The target was a cupin domain-containing protein from Methanospirillum. Its binding site centred on a loop rich in proline and aromatic residues, bordered by strands, and the binder was a nanobody (VHH) of 112 residues.

Target sequence: MSSTLEKTTIFFPEQVVHADDMPWYSPPGWKGVFLKDLIGENQTYGKFSYHLVRVQENCEVPLHSHDTQWEWNAILGGNGTFTLDKKEISVSKGQTLVTPPGVSHIIRAGNRDIVLLAMFVPPLG

Starting nanobody: EVQLVESGGGLVQAGGSLRLSCVASGILSSKPIMAWYRQPPGNERDWVATIDPPEFSEADSVKGRFTVSRDNAKNTLYLQMNSLEPEDTATYYCWDKSSNIWGQGTLVTVSS

Modelled complex:
């Protein structure tokens, strides 16, 4: 989906990065969850990072928290639920959620993939 | 500078086993996130498995058949492939997340 930024171009003062040159990868323990590192910590000198997150239908990013990072998630496509500190929120394209450090959350896809833009301050790595 | 060199590909009969190696240089982390991909003939490059030492994950199509490991002393990533099927025929590539560097690939051909 072209509207999900997975083929976007990212302009920095000294370089151009094409998202289409980056692979999706799935971290251990997060079955059906794929990441694309649009902006990494090296490019921001440790200030923040940006990632696409694709959660396959009927899969989830399981319960977790980030000890030091603020996390911002904008829904780029699909629908699902966020469980934010035990409160379940139905989410769809165009909505945004903010998760302060230490706050537990779960991201579940519905019956189709959900795509998020996730920002971390400081960077996720 | 990160450089990755895959080896260990070849021709193997269905049901057989093969172990691929990816020798890395220039990786500074003791726990690098790395991954294996494969490109079947005439197709796109597909994710196979990720290692986030000491843990790993694998695509459903290879679950229970492929295992990823890393030897830190040798800076070598391994892909153990068991119960090979003709559908596993592909060029296999290793990838380093931090540098976004790819190896040149090693061809695996599984005959029936």
């Amino acid at each position: 989906m072209s509207s999900t930024l997975e083929k976007t171009t990212i302009f920095f003062p000294e370089q151009v990065v094409h998202a289409d040159d980056m692979p999706w990868y799935s971290p251990p323990g997060w079955k059906g969850v794929f990441l694309k590192d649009l902006i990494g910590e090296n490019q921001t000198y440790g200030k923040f990072s940006y990632h696409l997150v694709r959660v396959q239908e009927n899969c989830e990013v399981p319960l977790h928290s980030h000890d030091t990072q603020w996390e911002w998630n904008a829904i780029l496509g699909g629908n699902g639920t966020f469980t934010l500190d035990k409160k379940e929120i139905s989410v769809s394209k165009g909505q945004t959620l903010v998760t302060p450090p230490g706050v537990s959350h779960i991201i579940r896809a519905g019956n189709r993939d959900i795509v998020l833009l996730a920002m971390f301050v400081p960077p996720l790595g | 500078e990160v450089q990755l060199v895959e080896s260990g590909g070849g021709l193997v009969q269905a049901g057989g086993s093969l172990r691929l190696s990816c020798v890395a240089s220039g990786i500074l982390s003791s726990k690098p996130i790395m991954a294996w991909y494969r490109q079947p003939p005439g197709n796109e490059r597909d994710w196979v498995a990720t290692i986030d030492p000491p843990e790993f994950s694998e695509a459903d199509s290879v679950k229970g058949r492929f295992t990823v490991s890393r030897d830190n002393a040798k800076n070598t990533l391994y892909l153990q492939m068991n119960s090979l099927e003709p559908e596993d025929t592909a060029t296999y590539y290793c990838w380093d997340k931090s540098s976004n560097i790819w190896g040149q690939g090693t061809l695996v051909t599984v005959s029936s």

All structures and binding effects here came from modelling, and none is a laboratory result. Residues are numbered sequentially along each chain, without an antibody numbering scheme.

At the start, nanobody framework residues Y37, W47 and W102, with W95 of CDR3, covered the target's P23–S26 stretch. CDR2 met the target's S26 and P28, while K97 of CDR3 paired with target D37. Each mutant was built on and compared with the best design so far, called the template.

## Mutant 1

The CDR2 edits F56→T/S57→E/E58→Y were predicted to diminish binding. S57 had hydrogen-bonded to the backbone of target S26 and rested against P28, which the binder's F56 only grazed. The nanobody now sat differently, and none of the new side chains held a lasting contact. No single edit could be blamed.

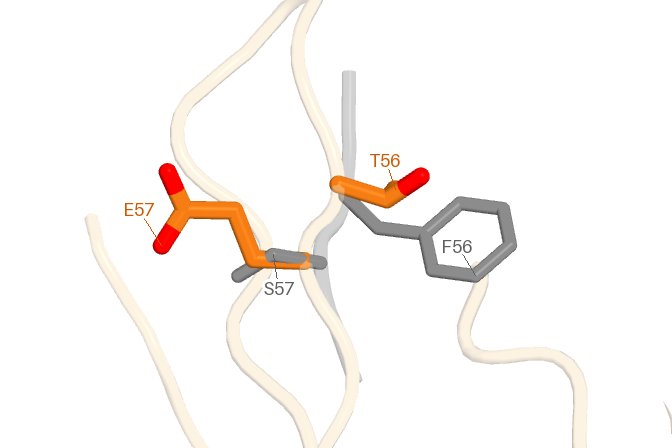
S57→E and F56→T, with the old binder overlaid on the new pose, old side chains gray and new ones orange; target residues, blue in close-ups, are too distant to appear. Dashes in these pictures mark polar contacts in a single prediction; the text goes by what most predictions agree on, which may be fewer bonds.

## Mutant 2

D52→F/S57→E/K97→R was predicted to boost binding and became the template. In CDR2, F52 offered target P28 an aromatic ring in place of a carboxylate, while position 57 traded its backbone hydrogen bond at target S26 for one at G29. In CDR3, arginine kept the salt bridge to target D37 and the packing on Y25, and hydrogen-bonded to Y25 instead of the G125 backbone. Aromatic rings suit proline, and arginine can engage several partners at once, but the contributions were not separated.

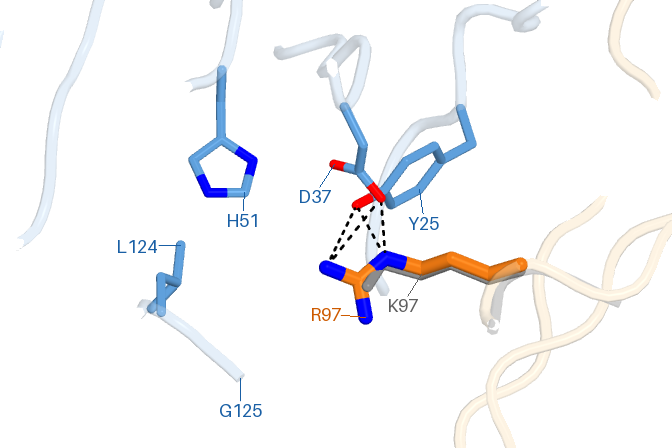
K97→R among target Y25, D37, H51, L124 and G125.

## Mutant 3

Binding was predicted to diminish with I33→V/F52→D/E57→G. V33 of CDR1 gained contact with target Y25, and D52 hydrogen-bonded to that tyrosine while staying against P28. Glycine, however, lost the bond to target G29 and scarcely reached P28. Removing the glutamate and the aromatic ring may have outweighed the gains.

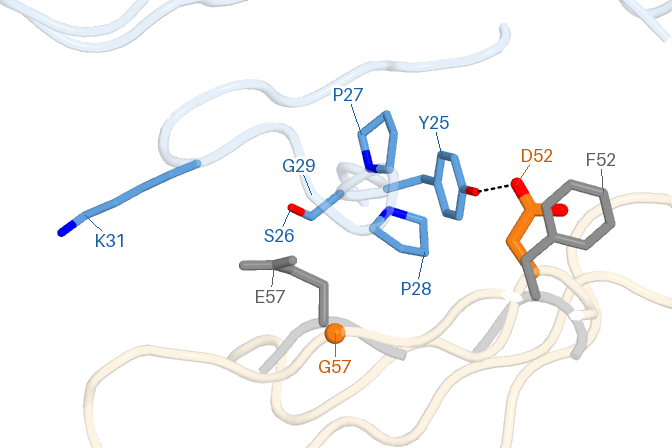
E57→G and F52→D beside target Y25 to G29 and K31.

## Mutant 4

On its own, F56→T was predicted to diminish binding sharply. Both side chains merely brushed target P28, so direct contact explained little. Elsewhere, the binder's T50 lost its hydrogen bond to the target S26 backbone, although its F52 and W102 gained contacts. Phenylalanine at 56 may have helped hold CDR2 in shape.

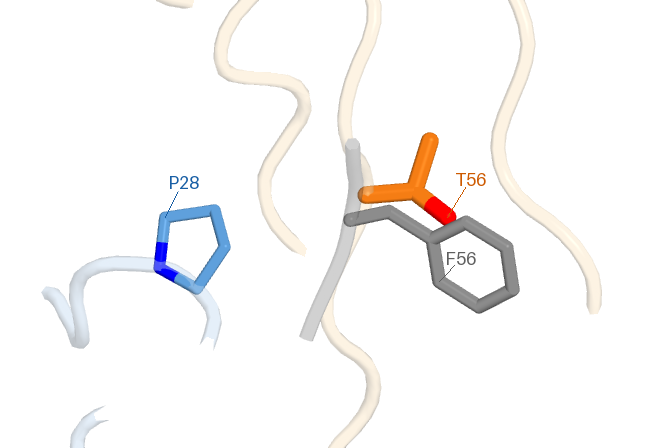
F56→T near target P28.

## Mutant 5

S98→K, in CDR3, was predicted to boost binding and was carried forward in the template. Serine had no stable partner, whereas the longer, positive lysine formed a salt bridge with E41 on a target helix. The binder's F52 also settled against target Y25 and P27. The benefit probably came from pairing a nearby acid without giving up existing contacts.

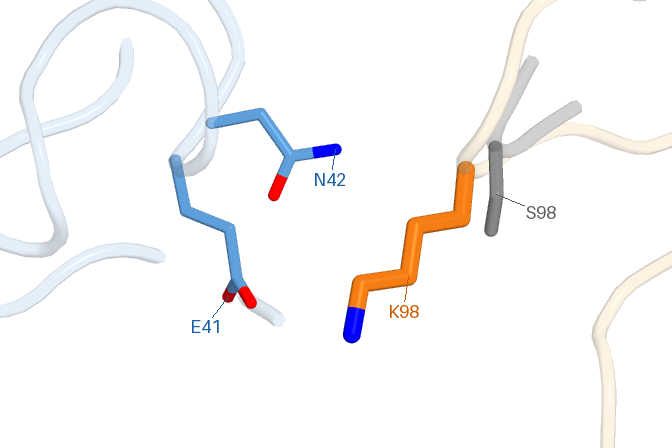
S98→K with target E41 and N42.

## Mutant 6

F52→V left predicted binding essentially unchanged, and the template kept F52. Valine still met target P28 but no longer reached Y25 or P27. Meanwhile, the binder's T50 closed against target S26 and P27, and its E57 against target K31. These neighbours may have made up for the smaller hydrophobic side chain.

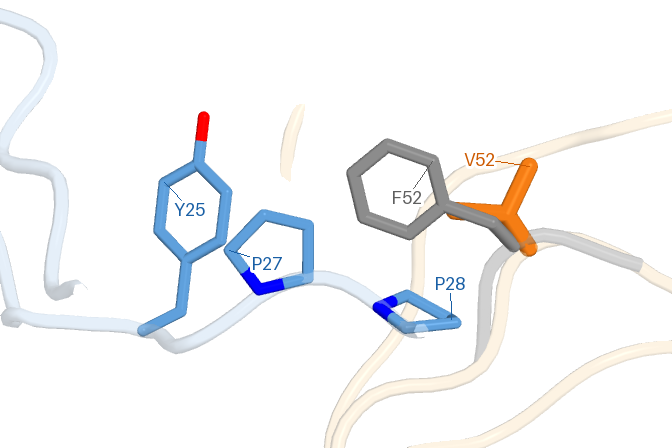
F52→V beside target Y25, P27 and P28.

## Mutant 7

The CDR3 edit N100→F was predicted to diminish binding greatly. Asparagine had lain against target M22; phenylalanine kept that contact and also pressed on D37, the partner of the binder's R97. A nonpolar ring can shield a carboxylate from water without replacing its hydrogen bonds, which might explain why added contact proved costly.

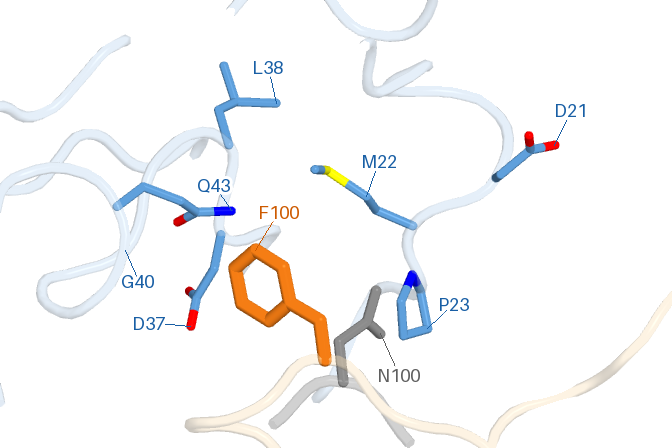
N100→F with target M22, D37 and their neighbours.

## Mutant 8

Together, F52→M/W95→G/R97→S were predicted to diminish binding severely. Glycine removed the ring that had covered target P23 and Y25, and serine gave up arginine's bonds to target Y25, D37 and G125. In a changed pose, M52 met target W30 and H64, and S97 met target P27. Stripping two large CDR3 side chains plausibly unseated the nanobody.

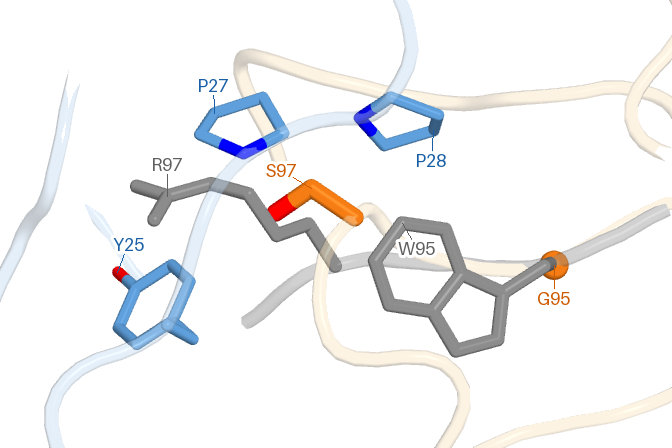
R97→S and W95→G near target Y25, P27 and P28, with the old binder overlaid on the new pose.

## Mutant 9

With T50→W in CDR2, binding was predicted to diminish steeply. Tryptophan spread over target Y25 to P28, but threonine's hydrogen bond to the S26 backbone disappeared. The framework's W47 also lost its hold on target Y25, S26 and F34. The new ring seemed to gain its place at the expense of an established one.

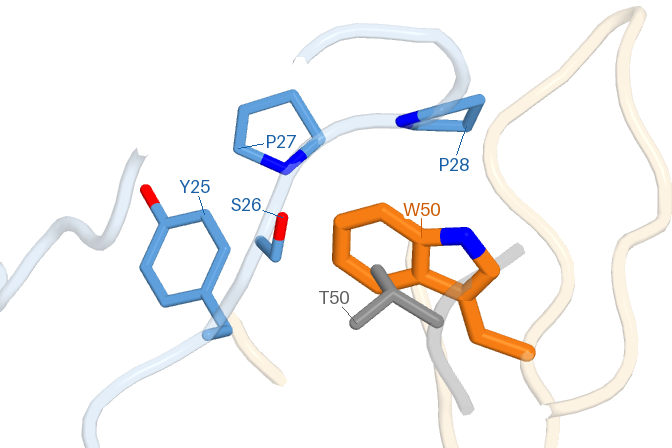
T50→W along target Y25, S26, P27 and P28.

## Mutant 10

E55→I/E57→F/N100→I was predicted to diminish binding by a wide margin. Both glutamates had rested on target P28, with E57 also bonding to the target G29 backbone. Their replacements lay by target W30 in another pose, and position 100 lost target M22. The added hydrophobic surface may have drawn CDR2 toward a less favorable patch.

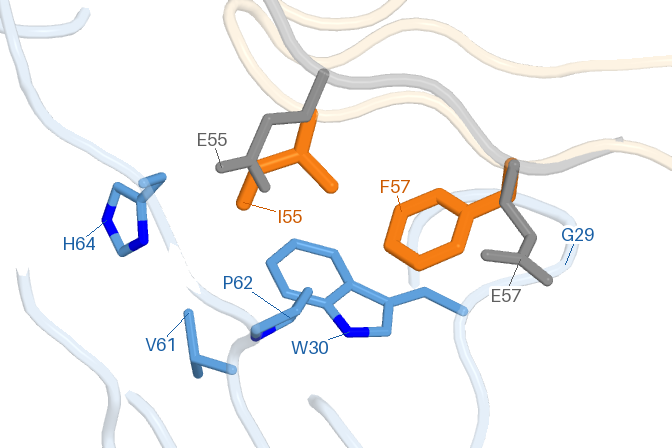
E57→F and E55→I near target G29, W30, P62 and H64, with the old binder overlaid on the new pose.

## Mutant 11

The single edit R97→H was predicted to diminish binding strongly. In the template, arginine tied together target Y25, D37 and the G125 backbone. The mutant could not be placed reliably, so its contacts were unknown. Histidine is shorter and mostly uncharged at neutral pH, and probably could not sustain that network.

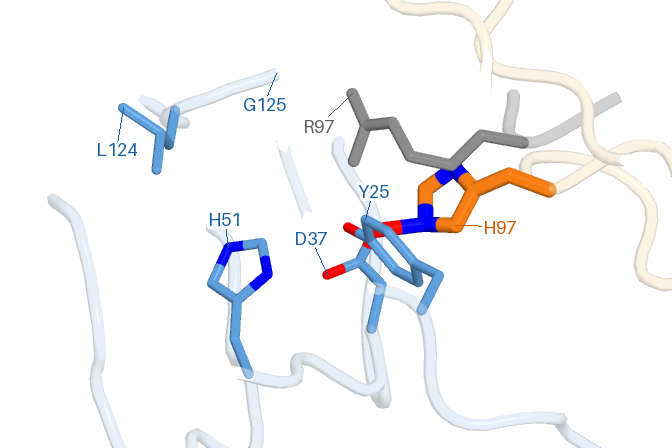
R97→H among target Y25, D37, H51, L124 and G125.

## Mutant 12

Binding was predicted to diminish greatly with F52→L/E57→P/R97→E. No dependable arrangement of the complex emerged. In the template's pose, E97 would have faced the like charge of target D37, and proline might have distorted CDR2 where it met target P28 and G29. Either could have contributed, as could losing the F52 ring.

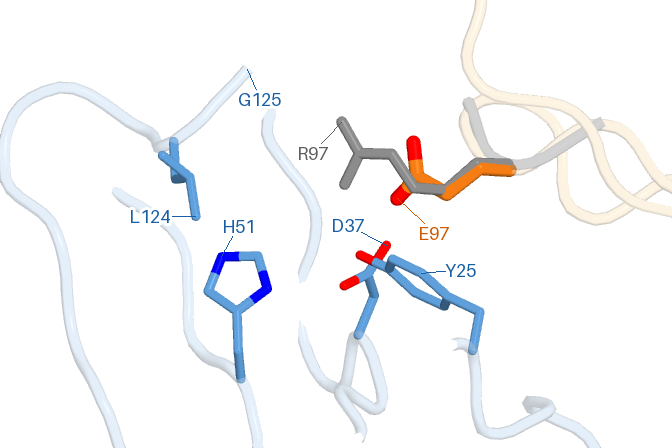
R97→E near target Y25, D37 and G125, with the mutant overlaid on the template's pose.

## Mutant 13

E57→I/R97→L/K98→T was predicted to diminish binding sharply. Leucine still lay against target Y25, but the salt bridges to target D37 and E41 were gone. The nanobody shifted, and I57 only skimmed target P28 to W30, without glutamate's hydrogen bond. Nonpolar contact apparently could not replace these polar links.

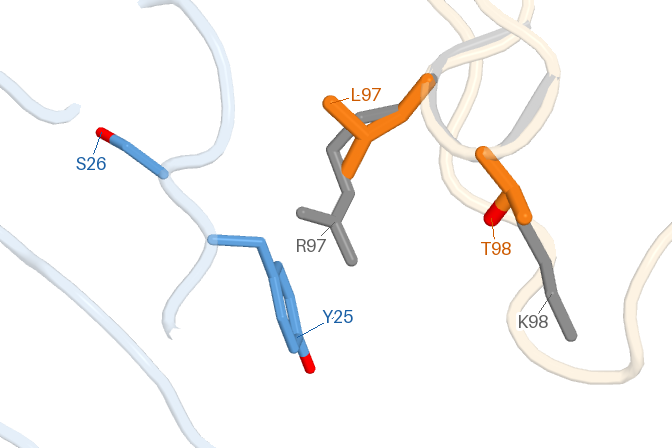
R97→L and K98→T near target Y25 and S26, with the old binder overlaid on the new pose.

## Mutant 14

The combination T50→I/F56→L/R97→M was predicted to diminish binding severely. Its placement was too uncertain to yield contacts. Isoleucine lacks threonine's hydroxyl, a likely partner for the target S26 backbone, and methionine has no charge to offer target D37. These losses were plausible causes, inseparable from the edit at 56.

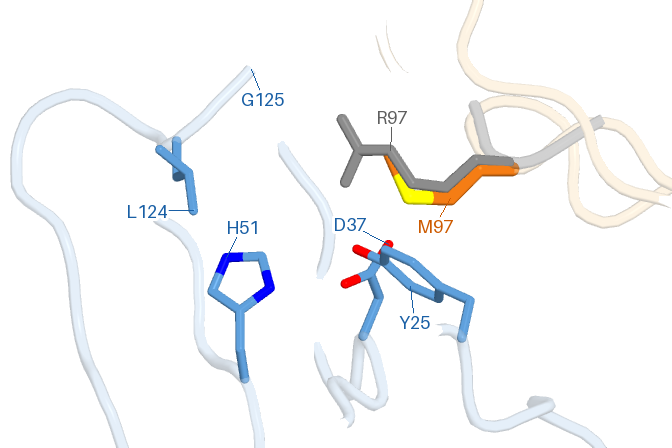
R97→M near target Y25, D37 and G125, with the mutant overlaid on the template's pose.

## Mutant 15

F52→V/W95→Y/N100→M was predicted to diminish binding. In an altered pose, Y95 hydrogen-bonded to target Y25 and D37, replacing tryptophan's packing on P23 and Y25. Position 100 moved from target M22 to D37 and H51, and V52 had no persistent contact. Since valine alone had been tolerated, the CDR3 edits, or their combination with it, were the likelier cause.

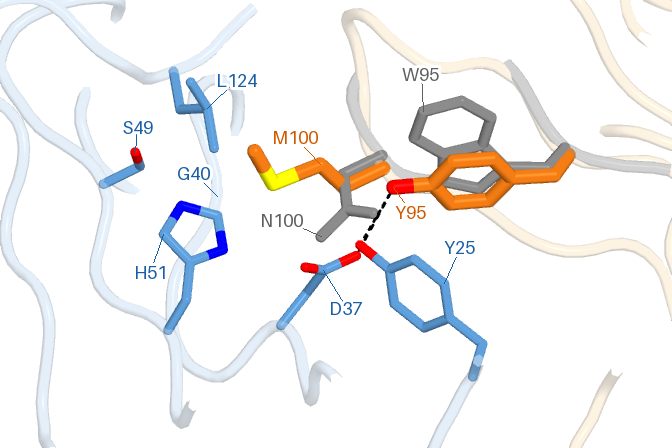
N100→M and W95→Y near target Y25, D37 and H51, with the old binder overlaid on the new pose.

## Mutant 16

With I33→V/F52→N/F56→P, binding was predicted to diminish steeply, and no trustworthy pose was found. F52 had covered target Y25, P27 and P28, whereas I33 and F56 hardly reached the target. A polar residue at 52 may have weakened that packing, and proline at 56 may have reshaped CDR2.

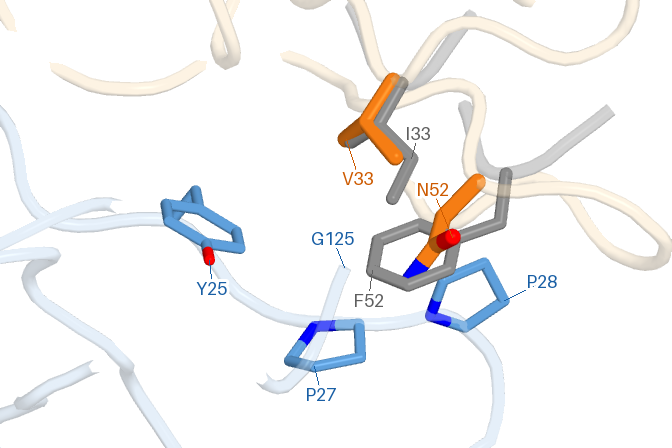
F52→N and I33→V near target Y25, P27, P28 and G125, with the mutant overlaid on the template's pose.

## The resulting design

Mutant 5 was the best design overall. It carried D52→F/S57→E/K97→R/S98→K, which together were predicted to boost binding greatly over the starting nanobody.

Final sequence: EVQLVESGGGLVQAGGSLRLSCVASGILSSKPIMAWYRQPPGNERDWVATIFPPEFEEADSVKGRFTVSRDNAKNTLYLQMNSLEPEDTATYYCWDRKSNIWGQGTLVTVSS

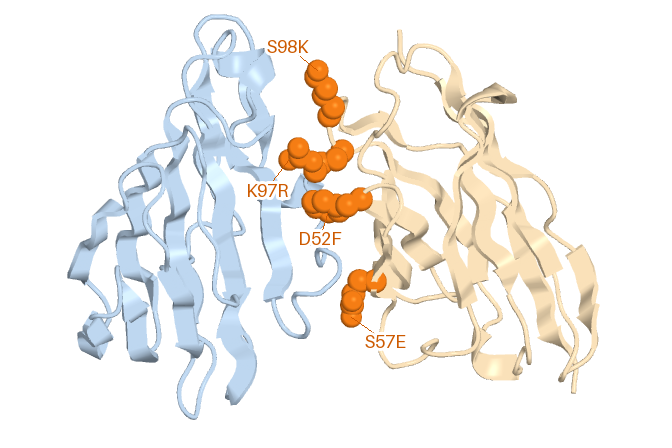
The whole final complex, with the target pale blue, the binder pale orange and the side chains that differ from the start as orange spheres.

The predictions favored long, positive side chains in CDR3: arginine at 97 to engage target D37, Y25 and G125, and lysine at 98 to reach target E41. They also favored aromatic cover over the target's P23–S26 stretch. W95 supplied part of it, and the framework's Y37, W47 and W102, which were never edited, added to it.

In CDR2, the preferred design had a small hydrogen-bonding threonine at 50 for the target S26 backbone and a hydrophobic residue at 52 against target P28, where phenylalanine and valine served about equally. It kept phenylalanine at 56 despite its slight contact. Glutamate at 57 reached the target G29 backbone, though its value was never isolated.

The predictions argued against bulky rings at binder positions 50 and 100, against replacing F56, and against combinations that removed W95 or traded polar links for hydrophobic surface. Most consistently, they disfavored giving up the positive charge that faced target D37.